The target was Universal stress protein F from Alphaproteobacteria.

Target sequence: MYKKILVPMALDHGISPHTLEIAKALSAEGAEIVALHVYEMPQGSVSAYLDKDVVAEGFRAARTLLREKVSGLEGVQAEIVKGHTARTVIDFATQNKFDCIVIGSHEPGVSDYFLGSTASRVVRHAPCAVHVHRGL

Starting nanobody, numbered sequentially along the chain: QVQLVESGGGLVQPGGRLRLSCAASGFTFSRFEVQWYRQSPGTERELVAAIFAHSRSTDYGDSVKGRFTISRDNAKTTVYLEMNSLKPEDTATYYCSAFNGAGEYWGRGTQVTVSS

Predicted complex (target, then binder):
């Protein structure tokens, strides 16, 4: 099976652990699994000072939550990157030579027969295999 | 055996510079996020800086942002903290920490003292 698996995670309330379980099931012995959160910068006309404080607090909270999600999962690493979600996932997978991306369907709006915009772009442009988990 | 060994602490004048090192052994260093924390007597431990294993993402505590720089050298299994424009309030014991899903490891700390 795969030796280096990327698992993009939205970290929204109610995030299911199924994508990490699927990644473990698809992984070879000794494989790397990287849980990646892409922290998208808040948008708007708020002053640079307020934006910096909000961004810093949000990034730190996301790092803490991601660490909690991977804690106790052997072979799983946490990574967080600022950027645009789909582009960053694709670039990260390319630059770090991942051989599979596992995208979950427990995110809001992707439990249906339609792919969300991130999942659709990743499927179209990924440098490697893509596993799309659809369901609850 | 897992080890994280901090070094480079010492006494420095306000406005001065120090470079801390954290040498790692006994684990696959390239698969771990590494952080620097600090603690003064009577206070809670606070995050100083963090650097992720694969990405170039770094995070800094508000009080050190713009003055401190974290970097890593996977070939030497070492993380660095470049500390510039040091202030008396930077006086603390500085700890190196490594984290991934398999576990979290801590060093014993190195003392940094900033005073005239």
């Amino acid at each position: 099976m795969y030796k280096k698996i990327l698992v993009p995670m939205a970290l929204d309330h109610g995030i299911s652990p199924h994508t990490l379980e699927i990644a473990k099931a698809l992984s070879a012995e000794g494989a790397e699994i990287v849980a990646l959160h892409v922290y998208e910068m808040p948008q708007g006309s708020v002053s640079a000072y307020l934006d910096k404080d909000v961004v810093a607090e949000g990034f730190r909270a996301a790092r803490t939550l991601l660490r909690e999600k991977v804690s106790g999962l052997e072979g799983v690493q946490a990574e967080i990157v600022k950027g645009h979600t789909a582009r960053t996932v694709i670039d990260f997978a390319t630059q770090n030579k991942f051989d599979c991306i596992v995208i979950g369907s427990h995110e809001p709006g992707v439990s249906d027969y339609f792919l969300g915009s991130t999942a659709s772009r990743v499927v179209r442009h990924a440098p490697c295999a893509v596993h799309v988990h659809r369901g609850l | 055996q897992v080890q994280l060994v901090e070094s480079g602490g010492g006494l420095v004048q306000p406005g001065g510079r120090l470079r801390l090192s954290c040498a790692a052994s006994g684990f696959t260093f390239s698969r771990f996020e590494v952080q620097w924390y600090r603690q003064s007597p009577g206070t809670e431990r606070e995050l100083v800086a963090a650097i992720f294993a694969h990405s170039r993402s770094t995070d800094y505590g508000d009080s050190v942002k713009g003055r401190f720089t974290i970097s890593r050298d996977n070939a030497k299994t070492t993380v660095y903290l470049e500390m510039n424009s040091l202030k008396p309030e930077d006086t603390a014991t500085y700890y190196c920490s490594a984290f991934n899903g398999a576990g979290e490891y801590w060093g014993r700390g190195t003392q940094v003292t900033v005073s005239s």

All structures and outcomes described here were predicted by computation, and none was measured experimentally.

The first variant, G101T in CDR3, ranked far lower than the starting nanobody. Gly101 had formed backbone-to-backbone hydrogen bonds with the target's Gly72, Leu73 and Val76, whereas the threonine variant could not be placed reliably on the target. Such bonds require the main chains to approach closely, which a branched side chain may have prevented.

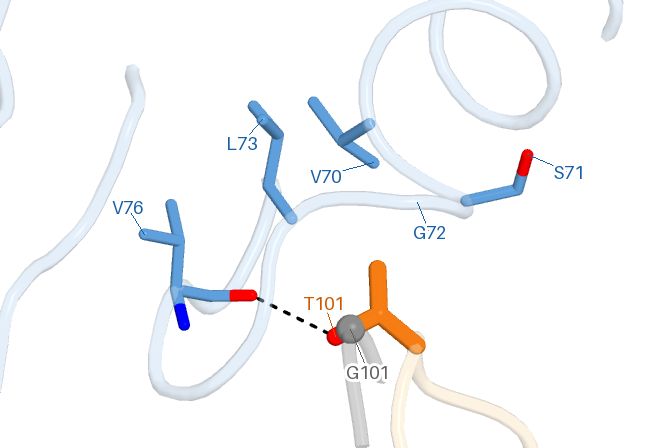
G101T beside target Gly72, Leu73 and Val76, with the old side chain in gray, the new one in orange and target residues in blue. The close-ups each come from a single predicted structure, whose polar contacts are dashed; the discussion ignores those that don't recur across predictions.

With R31K in CDR1, the nanobody was predicted to bind more weakly. Arg31 had rested against the target's Glu32 and Gln77, and the lysine variant had no dependable binding pose. Since the positive charge was preserved, arginine's longer reach or flat guanidinium group may have mattered.

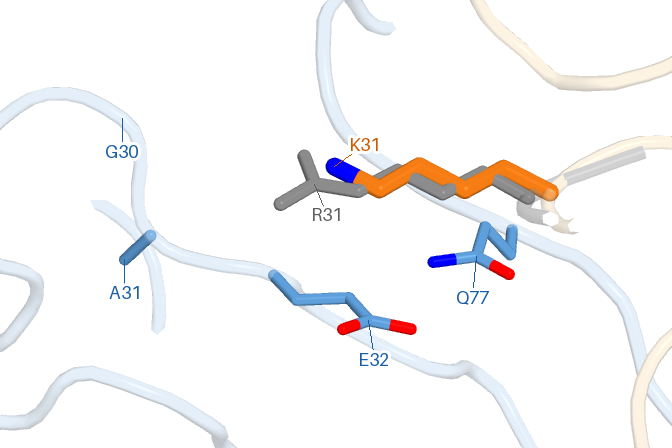
R31K near target Gly30, Ala31, Glu32 and Gln77.

G101R ranked far below the parent sequence. The glycine's backbone bonds to target Gly72, Leu73 and Val76 gave way to an uncertain placement. Arginine is flexible and unbranched next to the backbone, so the difficulty seemed to extend beyond threonine's particular shape.

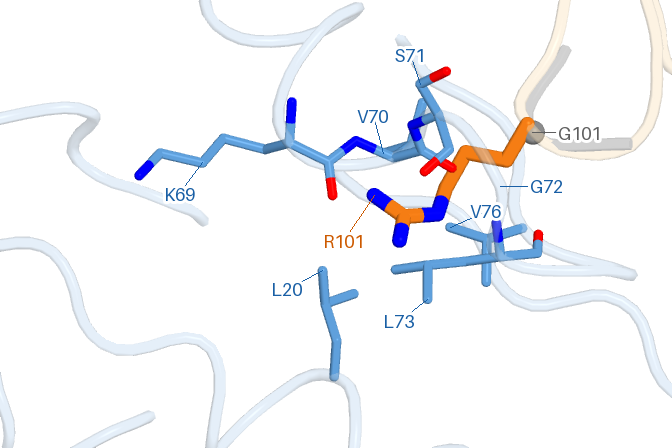
G101R, overlaid on the parent pose, near target Val70, Ser71, Gly72, Leu73 and Val76.

One position along, A102I was predicted to bind much worse. Ala102 had only grazed the target's Leu73, and no reliable complex emerged with isoleucine. The larger, branched residue may have crowded the loop or altered how the neighbouring Gly101 was presented.

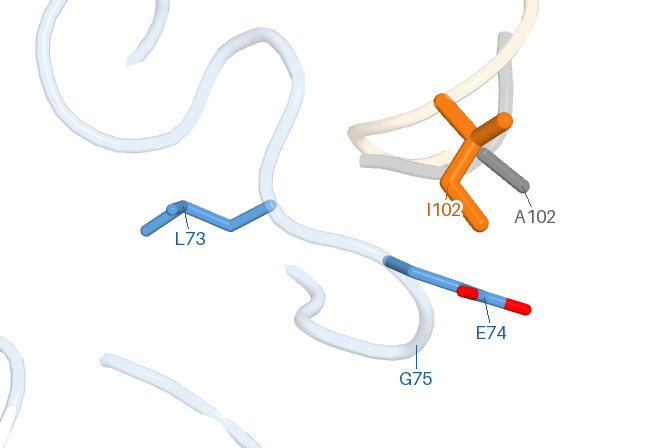
A102I beside target Leu73, Glu74 and Gly75.

The CDR1 mutation V34M ranked higher and was carried forward into the parent sequence. Neither valine nor methionine at this position touched the target consistently. Elsewhere, the binder's Ala50 came to lie against target Arg63, while its Phe99 lost contact with target Val70. This residue usually faces the nanobody core, so methionine may have adjusted the support beneath the loops, although the contacts alone did not explain the gain.

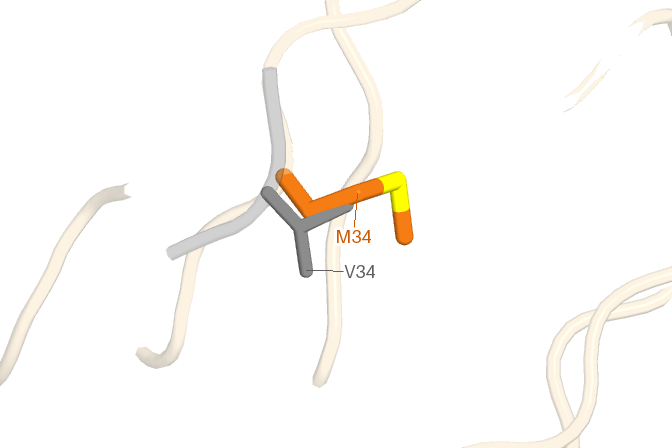
V34M, with no target residue close enough to be drawn.

On this new parent, N100Q in CDR3 was predicted to bind more weakly. Asn100 had brushed the target's Val76 and Gln77, and the longer glutamine settled against Gln77. The binder's Arg31 lost Gln77 but gained a salt bridge to target Glu32, His54 gained a hydrogen bond to target Glu79, and Phe99 regained Val70. However, the binder's Glu33 lost its salt bridge to target Arg67, and Ala50 left Arg63. These losses may have outweighed the gains.

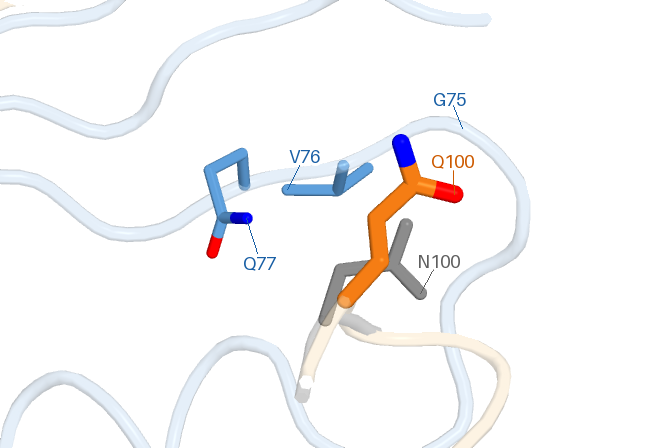
N100Q near target Gly75, Val76 and Gln77.

N100F fell far lower in the ranking. In place of asparagine's light contact with target Val76 and Gln77, there was no trustworthy pose to examine. A wholly nonpolar ring may have been poorly suited to the exposed backbone and glutamine there.

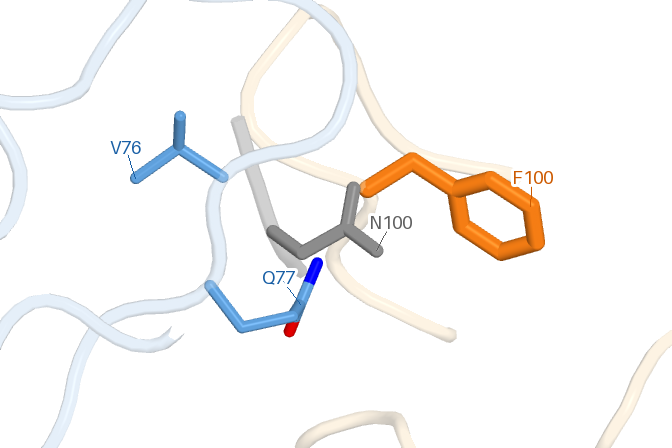
N100F near target Val76 and Gln77.

In CDR2, S55D was predicted to bind far more weakly. Ser55 had hydrogen-bonded to the target's Glu79 through both backbone and side chain, and also to the backbone of Ile80. The aspartate variant could not be positioned with confidence. Aspartate lacks serine's hydroxyl donor and would bring a negative charge beside Glu79, a likely source of repulsion.

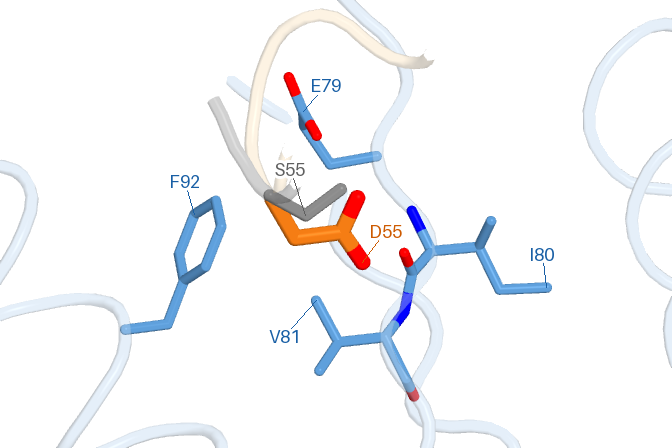
S55D, overlaid on the parent pose, near target Glu79, Ile80, Val81 and Phe92.

A102P ranked much lower than the parent sequence. The alanine had made only glancing contact with target Leu73 and Glu74, yet proline left the binding mode unresolved. Proline restricts the backbone and removes its amide hydrogen, and it may have distorted the loop next to Gly101.

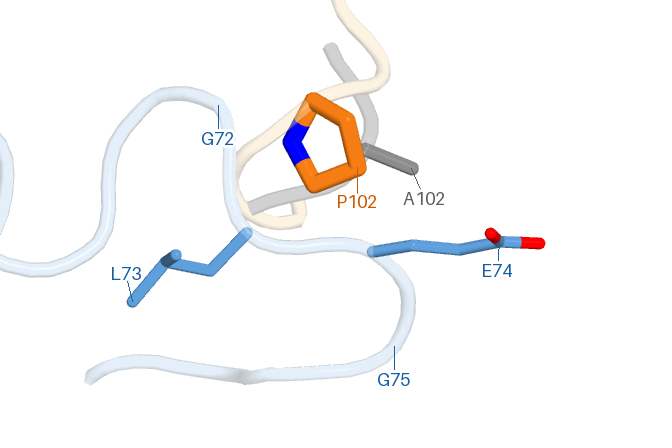
A102P beside target Gly72, Leu73, Glu74 and Gly75.

Predicted binding was worse with N100Y. Where asparagine had skimmed target Val76 and Gln77, tyrosine lay against Gly75 and Gln77, and the backbones of the binder's Phe99 and Gly101 gained hydrogen bonds to Gln77. Meanwhile, the binder's Arg31, Ala50 and Phe52 lost contact with target Gln77, Arg63 and Ala78, respectively. CDR3 seemed to gain contact at the expense of the other loops. The hydroxyl may explain why this ring was less damaging than phenylalanine.

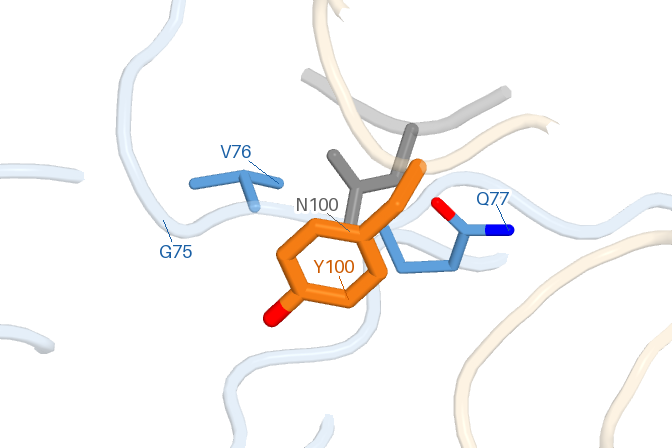
N100Y near target Gly75, Val76 and Gln77.

The G101F variant was predicted to bind much more weakly. No credible pose replaced the one in which glycine bonded to the backbone of target Gly72, Leu73 and Val76. Branched, charged and aromatic residues had now fared alike, suggesting that this position needed glycine's small size or backbone freedom.

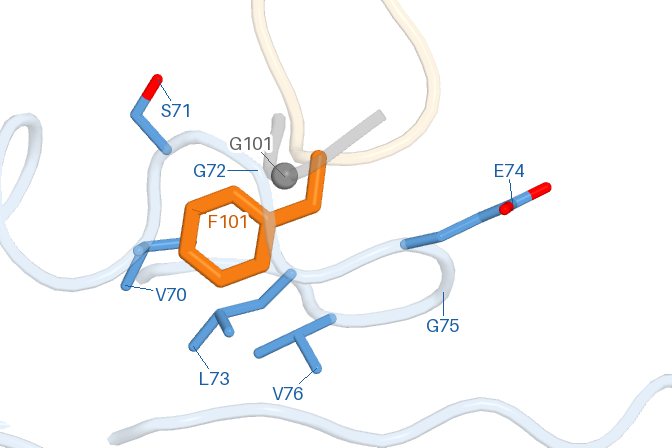
G101F, overlaid on the parent pose, beside the target stretch from Val70 to Val76.

A102G was predicted to bind more tightly and joined V34M in the parent sequence. Glycine kept alanine's faint contact with target Leu73 and Glu74 and also grazed Gly75. The binder's His54 gained a hydrogen bond to target Glu79, and Phe99 recovered its contact with target Val70. Because residue 102 itself touched so little, the benefit probably came from a smaller, more flexible residue letting CDR3 settle against the target.

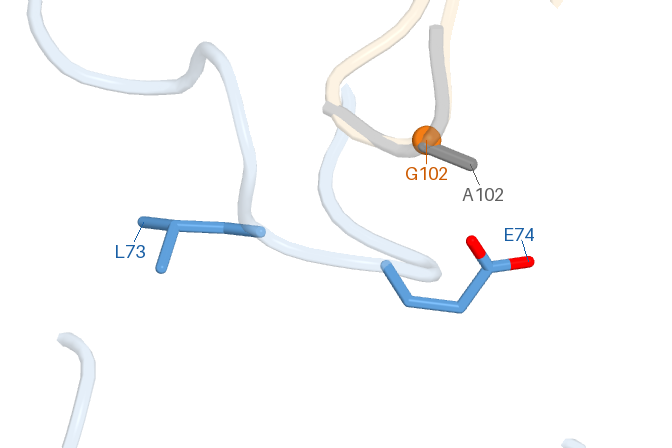
A102G beside target Leu73 and Glu74.

Tested again with Gly102 in place, N100Q ranked about level with the parent sequence and was not retained. Glutamine exchanged asparagine's light contact with target Val76 and Gln77 for contact with Gly75, including a hydrogen bond to its backbone. The binder's Gly102 gained a backbone-to-backbone bond with target Leu73, while His54 lost a hydrogen bond to Glu79. The earlier penalty had disappeared, showing that a mutation's predicted effect could depend on its neighbour.

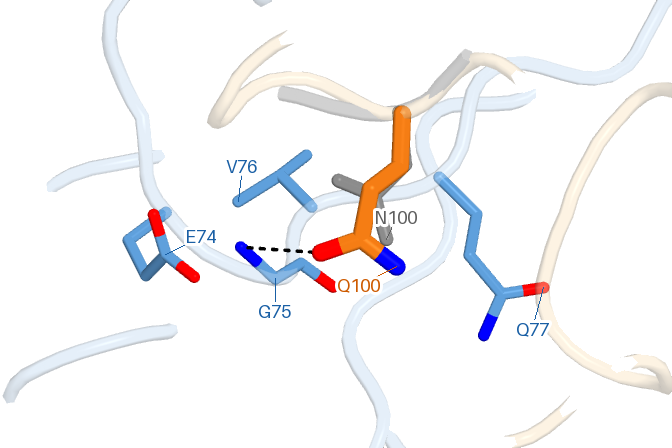
N100Q near target Glu74, Gly75, Val76 and Gln77.

F99Y, also in CDR3, ranked lower. Phe99 had lain against the target's helical Arg67 and Val70. Tyrosine stayed against Arg67 and hydrogen-bonded to its backbone, but lost Val70. The binder's Gln35 also gained a bond to Arg67, whereas Ser55 lost its bond to the target's Ile80 backbone and Asp59 lost close contact with target Arg60. Accommodating the hydroxyl may have shifted the binder enough to loosen CDR2.

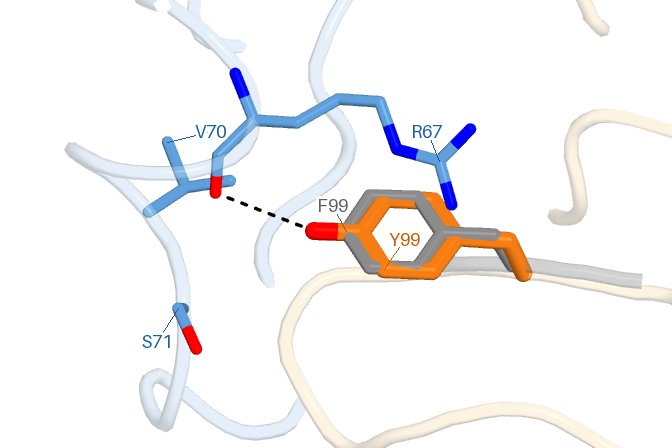
F99Y near target Arg67, Val70 and Ser71.

Far weaker binding was predicted for G102F. Glycine had just skirted target Leu73, Glu74 and Gly75, and the phenylalanine variant found no well-defined pose. Together with the isoleucine and proline variants, this suggested that the position tolerated little bulk or rigidity despite its sparse contacts.

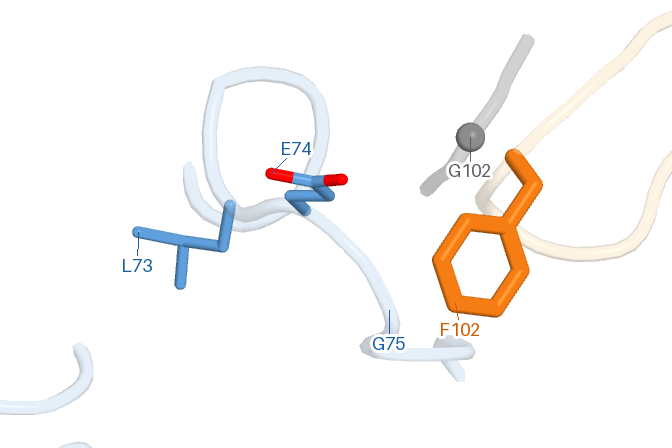
G102F beside target Leu73, Glu74 and Gly75.

The CDR2 mutation F52R was predicted to bind worse. Phe52 had bridged the target's helical Arg63 and the strand residues Ala78, Glu79 and Ile80. Arginine kept the contact with Glu79 but put a positive charge close to Arg63. The binder's His54 lost a hydrogen bond to Glu79 and its contact with target Asn96, and Ser55 lost its bond to Ile80. New contacts from the binder's Gln35 to target Arg67 and from His54 to target Val34 apparently did not offset the repulsion and the lost aromatic surface.

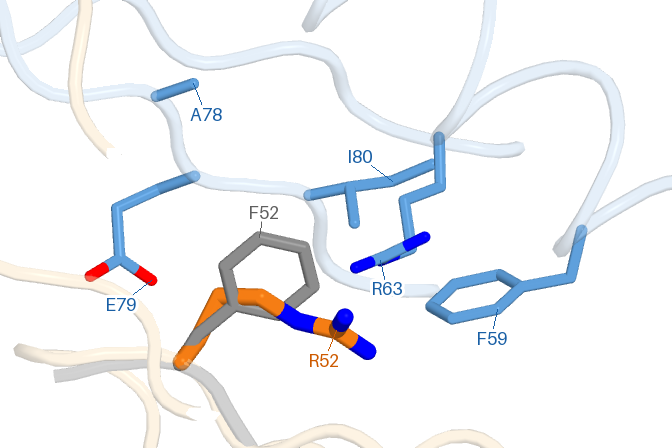
F52R among target Phe59, Arg63, Ala78, Glu79 and Ile80.

F99S dropped far below the parent sequence in rank. Serine hydrogen-bonded to target Arg67 but gave up the ring's packing against Arg67 and Val70, and the binder's Arg31 lost contact with target Gln77. As with tyrosine, a new polar bond brought no net benefit, and the heavier penalty here probably reflected removal of the ring.

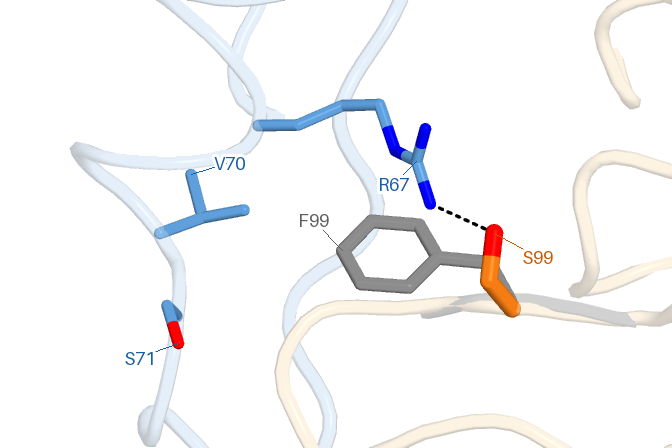
F99S near target Arg67, Val70 and Ser71.

With H54L in CDR2, the nanobody was predicted to bind more tightly, and the mutation was kept. Histidine had hydrogen-bonded to target Glu32 and Glu79 while resting against Glu79, Phe92 and Asn96. Leucine gave up the side-chain bonds, but preserved that packing and the backbone bond to Glu79, and also reached target Val34. The binder's Arg31 lost contact with target Gln77. The partly nonpolar site between Val34 and Phe92 appeared to reward hydrophobic fit more than histidine's polar bonds.

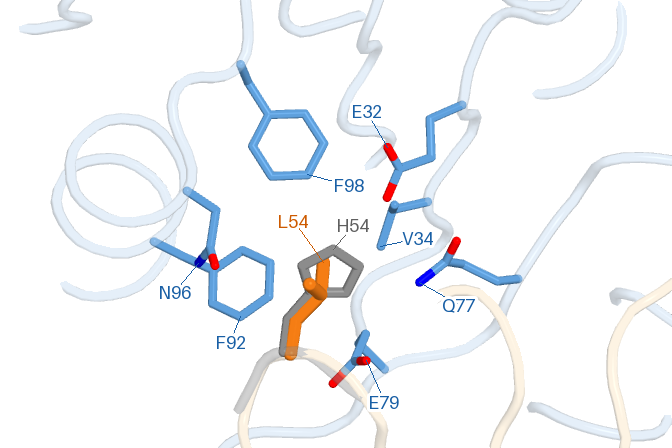
H54L among target Glu32, Val34, Gln77, Glu79, Phe92, Asn96 and Phe98.

The best design overall combined V34M, H54L and A102G. It ranked far higher than the starting nanobody, and its interface was predicted with confidence.

Final sequence: QVQLVESGGGLVQPGGRLRLSCAASGFTFSRFEMQWYRQSPGTERELVAAIFALSRSTDYGDSVKGRFTISRDNAKTTVYLEMNSLKPEDTATYYCSAFNGGGEYWGRGTQVTVSS

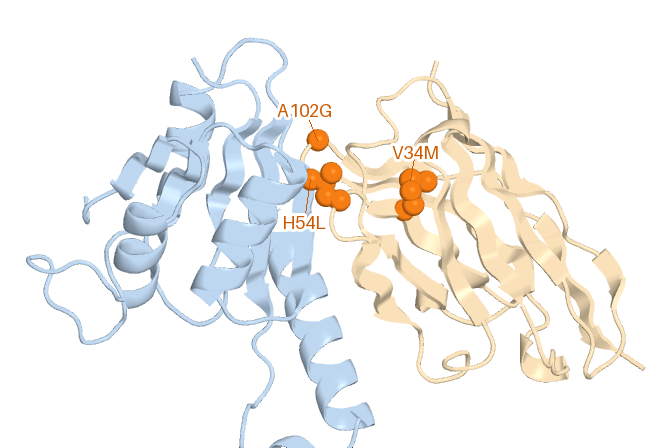
The final complex, with the target in pale blue, the binder in pale orange and the side chains that differ from the start as orange spheres.

Taken together, the predictions favored a binder that fitted closely against the target's main chain in two regions. Along the strand containing target Glu79 and Ile80, CDR2 supplied hydrogen bonds from Ala53, Leu54, Ser55 and Ser57. Position 55 was better served by a small hydroxyl than by an acid, and position 54 by an aliphatic side chain reaching target Val34 and Phe92. At the target's Gly72 to Val76 stretch, CDR3 fared best with glycine at both 101 and 102, and nothing tried at 100 improved on asparagine.

Against the target helix, the predictions favored phenylalanine at binder positions 52 and 99, next to Arg63 and Arg67, respectively. The helix's arginines were also met by acidic binder residues that were never varied: Glu33 paired with Arg63 and Arg67, Glu104 with Arg67, and Asp59 and Asp62 with Arg60. Arginine was preferred to lysine at binder position 31, and methionine to valine at 34, away from the interface. The predictions argued against bulk or rigidity at 101 and 102, aromatic rings at 100, like charges beside target Arg63 or Glu79, and trading nonpolar packing at 99 for an extra hydrogen bond.